Engineer: The target is an ESAT-6-like protein from Mycobacteriaceae: MGMDNSLRVDPDVLDHGAAQLHAAHDAIQAALSRAHDSHETLQGAWRGRTADVGAQMWTDVHDKFRRHLDALADNATKLSVAAGLYRGQDASSGADIAQQM

The starting minibinder is: SARRLLRLAEQHARDSREAVDLSKAAGDPGYRSPGKAWEGFVDDVEEAIERFRRKLDAAPDDDFEEQDRLSDEAGEALIEALRRFARRLRRL

A model of the two together, with the target as the first chain:
């Protein structure tokens, strides 16, 4: 029942997918940090009301997008956890068979 | 100065475009709507910067009042780009 998901699950494929999502998350996060830094530099050069409104709005939208990226990292972690569970299940099944012998 | 503001805005646009490009290359399951909203924001920023650059190139180098007006105009266009971005994100 638990191992028959209607598709064969290969833990190495899940780990590869997790690694790809972690790499993507890290690259996007670095790019977003650079965009934040360049916005802060631009904001420091602007003056008056436009500067104040722009800083507030940028912070709001940056925080929302960053939380979306956190969800991507969470999904990558779930894939890694799933891979470990499938490997452990296979090992436990093998041990159970050997013990019965 | 207006030229410094333009250079800083261009750098911010480049950095933001890189984030969009990487998000698209990641092949997105979780990005479905935020990535498109971000791409729309960067499009709006690039358009505002191009308009600012063209107007600044046309303005006399010693007309500091005009350069200040153009900088304020560009700032308002960038604020509007952020406002549209925030609206797109709220619909998600």

Analyst: All structures and binding effects discussed here are predicted rather than measured.

Engineer: Is p.Arg83Ala, in the binder's third helix, an improvement or a regression?

Analyst: Neither; predicted binding is on par. Arg83 rests against target Met57, which alanine hardly reaches, so that contact seems dispensable. The starting design remains the incumbent, our best so far.

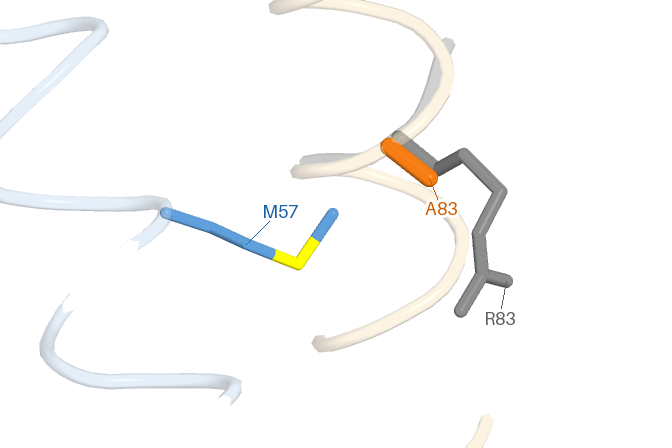
Binder edit p.Arg83Ala, with the old side chain gray, the new one orange and target Met57 blue. Throughout, dashed lines are the polar contacts of just the one model drawn; the text counts only contacts that most of the models share.

Engineer: Would you keep or drop p.Ala9Glu in helix 1 with p.Glu76Asp in helix 3?

Analyst: Either way; predicted binding doesn't shift, so the incumbent stays. Glu9 meets target Leu42 as alanine does, and position 76 only grazes the target with either side chain.

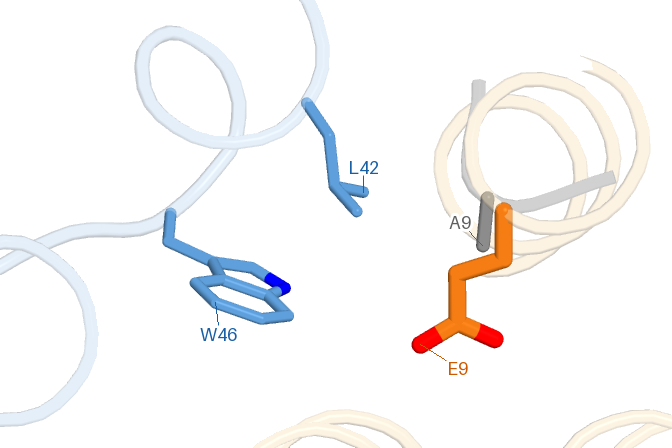
Edit p.Ala9Glu beside target Leu42 and Trp46.

Engineer: Choose a label for p.Leu5Gly in helix 1: beneficial, detrimental or neutral.

Analyst: Neutral, as modelled. Leucine lies against target Ala45 and Trp46, while glycine only skims target Leu42 and Trp46. This packing near the binder's tip apparently contributes little.

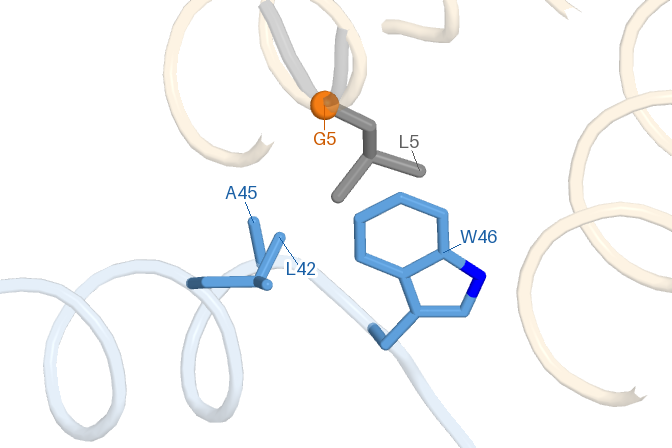
Edit p.Leu5Gly with target Leu42, Ala45 and Trp46.

Engineer: Does p.Ala26Met, late in helix 1, make the association less stable?

Analyst: Yes, it is predicted to be less stable. Methionine packs against target Ala24 and Ile28, which alanine scarcely reaches. Those added contacts don't explain the loss. Ala26 stays.

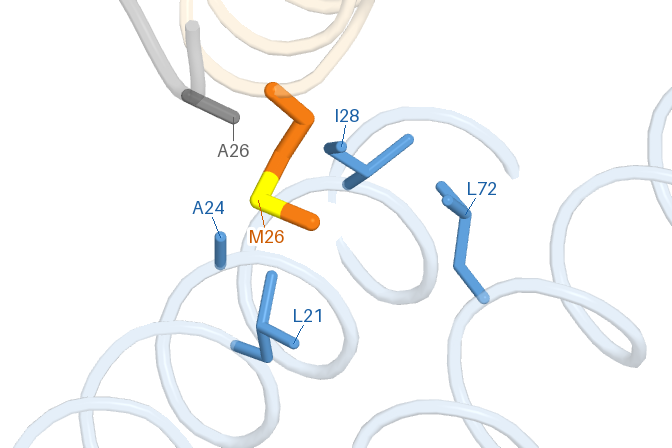
Edit p.Ala26Met near target Leu21, Ala24, Ile28 and Leu72.

Engineer: My colleague thinks the helix 1 mutant with p.Leu5Ile and p.Asp15Asn binds more poorly than the incumbent. Is that true?

Analyst: No, predicted binding is comparable. Isoleucine preserves the packing on target Ala45 and Trp46. Asn15, like aspartate, lies against target Arg34 and Ala35 and hydrogen-bonds to target Ser38. It adds a bond to the backbone of target Arg34, but the pair brings no net gain and isn't kept.

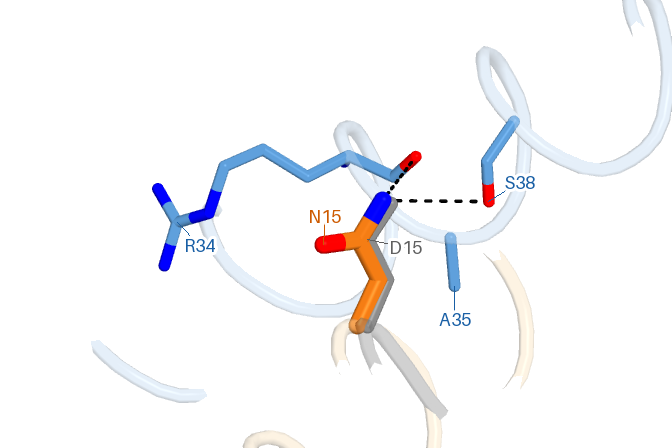
Edit p.Asp15Asn with target Arg34, Ala35 and Ser38.

Engineer: Is p.Ala19Val, in helix 1, an improvement or a regression?

Analyst: A predicted improvement. Alanine contacts only target Ala31, whereas valine also reaches target Leu32 and Phe65. Its branched side chain probably fills hydrophobic space between the target's helices. This mutant becomes the incumbent.

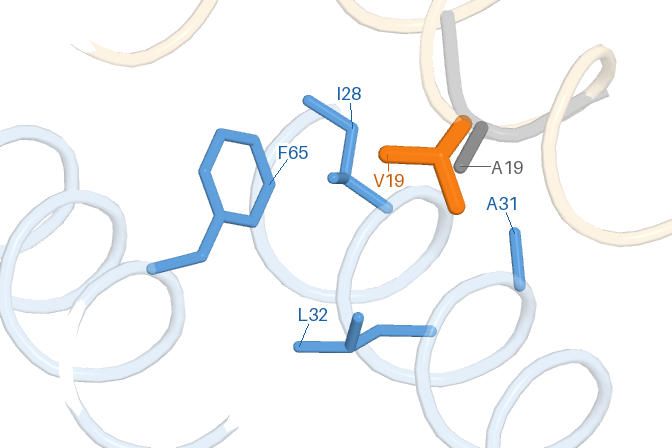
Edit p.Ala19Val among target Ile28, Ala31, Leu32 and Phe65.

Engineer: Would you keep or drop p.Ala74Arg with p.Phe85Arg, both in helix 3?

Analyst: Drop them; predicted binding suffers. Ala74 sits against target Trp46, which arginine merely brushes. Phe85 packs on target Val61, while Arg85 finds no lasting partner. Charged side chains probably suit these nonpolar spots poorly, though neither edit can be blamed individually.

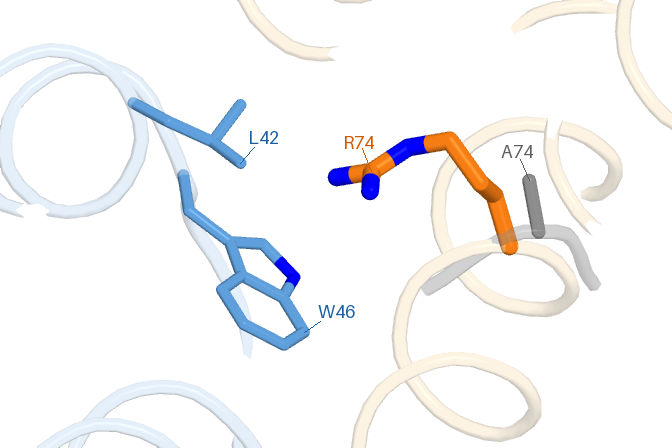
Edit p.Ala74Arg near target Leu42 and Trp46.

Engineer: Is p.Glu18Val in helix 1 with p.Leu89Val in helix 3 beneficial, detrimental or neutral?

Analyst: Neutral in the predictions, so the incumbent stands. Position 18 keeps target Ala31 but loses its salt bridge to target Arg34. Position 89 keeps target Lys64 but loses target Val61. New packing elsewhere, including binder Tyr31 on target Ile28 and Leu69, may compensate.

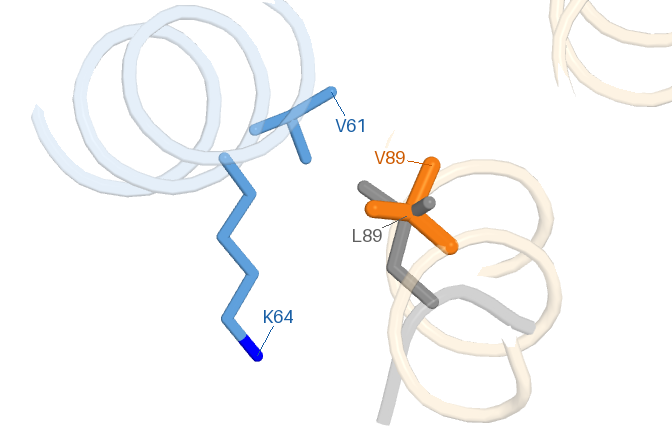
Edit p.Leu89Val beside target Val61 and Lys64.

Engineer: Does p.His12Tyr, in helix 1, destabilize the association?

Analyst: No, computed stability is about the same. Tyrosine loses histidine's hydrogen bonds to target Ser38 and the backbone of target Ala35, yet still nestles against target Ser38, His39, Leu42 and Trp58. Ring packing may matter more here than those bonds. His12 stays.

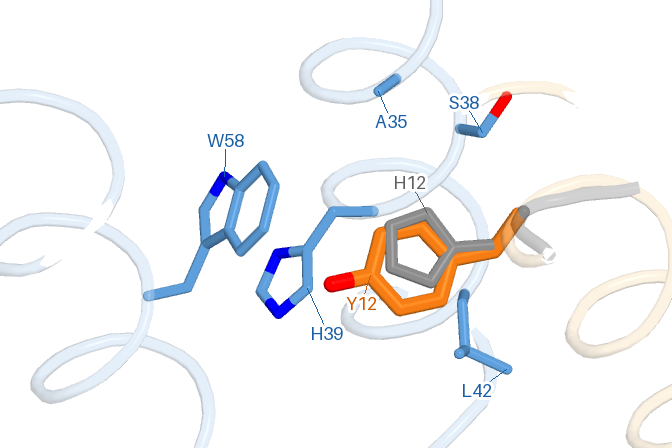
Edit p.His12Tyr among target Ala35, Ser38, His39, Leu42 and Trp58.

Engineer: My colleague expects poorer binding from p.Ser23Val in helix 1 with p.Leu82Asn in helix 3. Do you agree?

Analyst: No, modelled binding is comparable. Val23 packs on target Ile28, which serine only grazes. Asn82 retains target Met57 but gives up leucine's contacts with target Gly54 and Trp58. A gain and a loss may cancel, and neither edit is carried forward.

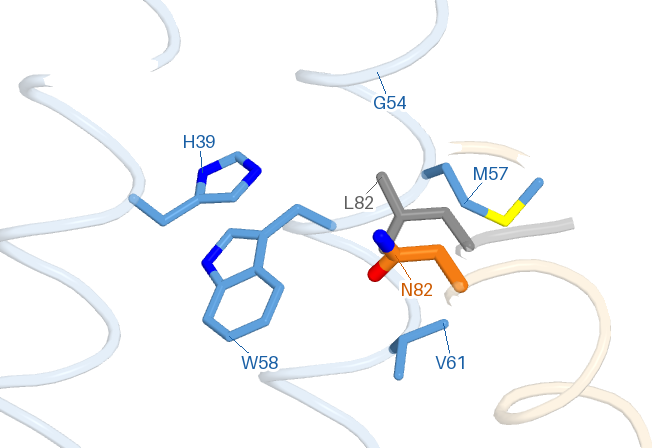
Edit p.Leu82Asn with target His39, Gly54, Met57, Trp58 and Val61.

Engineer: Is p.Pro34Leu, in helix 2, an improvement or a regression?

Analyst: An improvement in predicted binding. Proline touches target Phe65 and His68; leucine also extends to target Leu69 and Leu72. Nearby, binder Tyr31 gains contact with target Leu21 and Ile28. Fuller coverage of this hydrophobic patch is a likely reason, and removing proline may also help the helix. Leu34 joins Val19 in the incumbent.

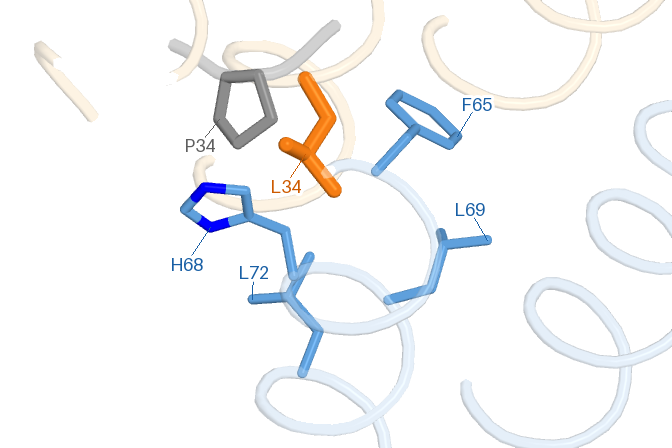
Edit p.Pro34Leu, with the old binder laid onto the new pose, beside target Phe65, His68, Leu69 and Leu72.

Engineer: Would you keep or drop p.His12Leu with p.Leu82Asp?

Analyst: Drop them; binding is expected to suffer. Leu12 loses histidine's hydrogen bonds and its packing on target Ala35, Leu42 and Trp58. Asp82 gains a hydrogen bond to target His39 but also leaves target Trp58. Uncovering that ring or putting a charge near it could be costly, but the edits aren't separated.

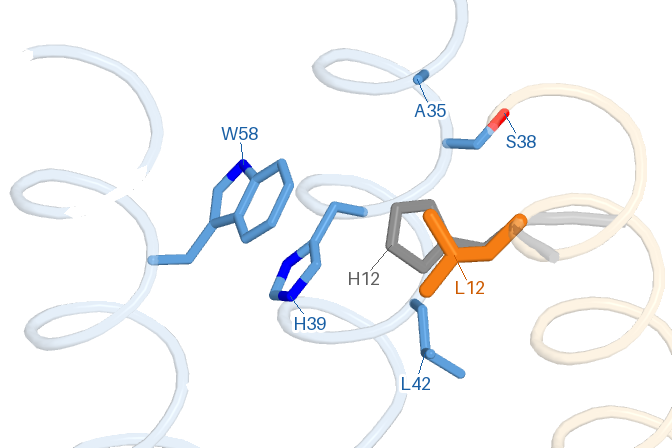
Edit p.His12Leu among target Ala35, Ser38, His39, Leu42 and Trp58.

Engineer: Which label fits p.Leu5Ile alone: beneficial, detrimental or neutral?

Analyst: Neutral, by prediction. In this incumbent Leu5 contacts target Trp46, and isoleucine adds target Ala45. The position again looks tolerant, and leucine stays.

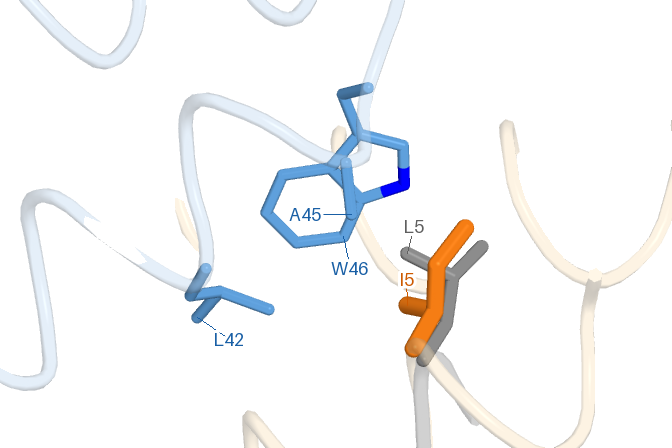
Edit p.Leu5Ile with target Leu42, Ala45 and Trp46.

Engineer: Does p.Ala9Met in helix 1 with p.Trp38Met in helix 2 make the association less stable?

Analyst: No, it is predicted to become more stable. Met9 keeps alanine's contact with target Leu42 and reaches target Trp46. Met38 retains target Phe65 but gives up tryptophan's contacts with target Leu32 and Trp58, while binder Phe85 gains target Phe65. Flexible methionines may fit these nonpolar surfaces better, though neither earns the credit alone. Both enter the incumbent.

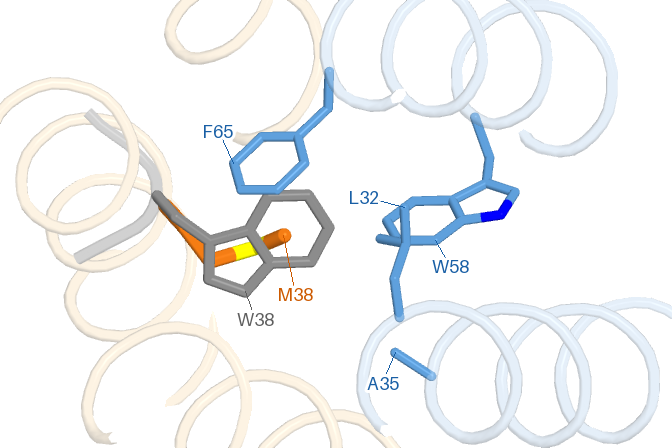
Edit p.Trp38Met among target Leu32, Ala35, Trp58 and Phe65.

Engineer: My colleague suspects the p.Leu34Met mutant binds more poorly. Is that so?

Analyst: No, predicted binding is comparable. Both side chains lie against target Phe65, His68 and Leu69, suggesting that either hydrophobic residue serves. Leu34 stays.

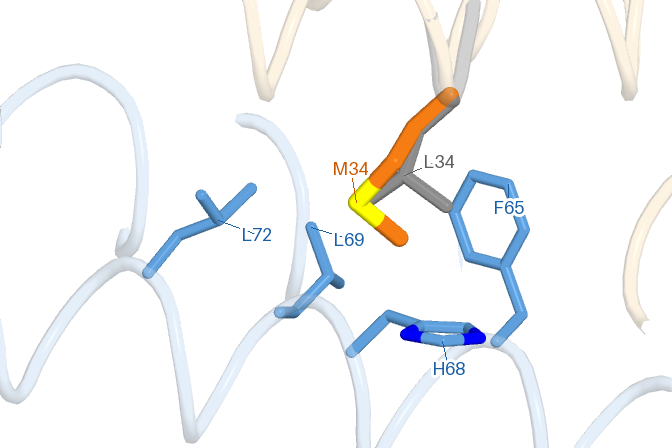
Edit p.Leu34Met beside target Phe65, His68, Leu69 and Leu72.

Engineer: Is p.Ser23Leu with p.Leu34Glu an improvement or a regression?

Analyst: A predicted regression. Leu23 packs against target Ile28 and Phe65, which serine hardly touches. Glu34 keeps target Phe65 and His68 but loses target Leu69. A carboxylate on that hydrophobic patch is a plausible cause, although Leu23 could contribute. Neither is kept.

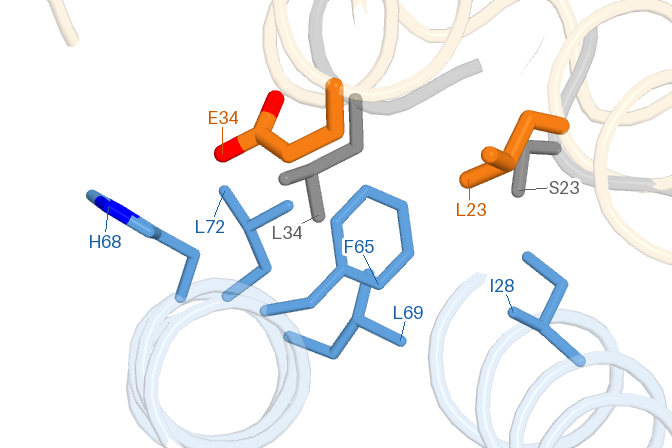
Edits p.Leu34Glu and p.Ser23Leu with target Ile28, Phe65, His68, Leu69 and Leu72.

Engineer: Which design is best overall?

Analyst: The incumbent carrying p.Ala9Met, p.Ala19Val, p.Pro34Leu and p.Trp38Met. Its predicted binding is far better than the starting design's, and its interface is modelled with confidence.

Its sequence is: SARRLLRLMEQHARDSREVVDLSKAAGDPGYRSLGKAMEGFVDDVEEAIERFRRKLDAAPDDDFEEQDRLSDEAGEALIEALRRFARRLRRL

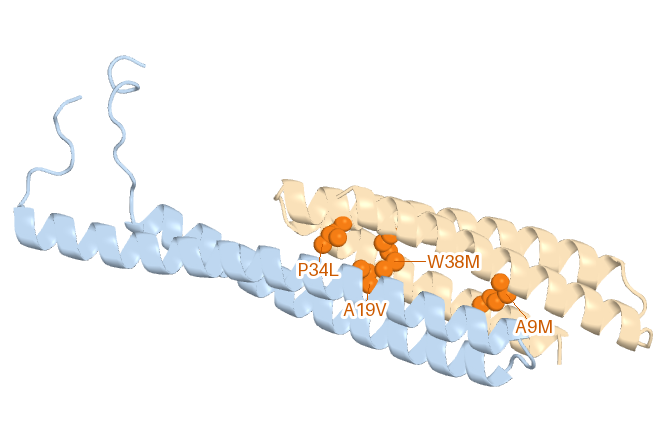
The whole final complex, with the target pale blue, the binder pale orange and side chains that differ from the start as orange spheres.

Engineer: What does this target want from a binder?

Analyst: The predictions favor well-fitted hydrophobic side chains along its helices. That means valine at binder position 19 against target Ala31, Leu32 and Phe65, and leucine or methionine at binder position 34 against target Phe65, His68 and Leu69. Methionines at binder positions 9 and 38 are favored as a pair, reaching target Trp46 and Phe65 respectively.

Around them, a histidine or tyrosine ring at binder position 12 covers target Trp58, and binder Leu82 and Phe85 meet target Met57 and Val61. Binder positions 5 and 83 tolerate trimming.

The predictions argue against methionine at binder position 26, despite its extra contacts. They also suggest avoiding charge at binder positions 34, 74, 82 and 85, though that evidence comes only from paired edits.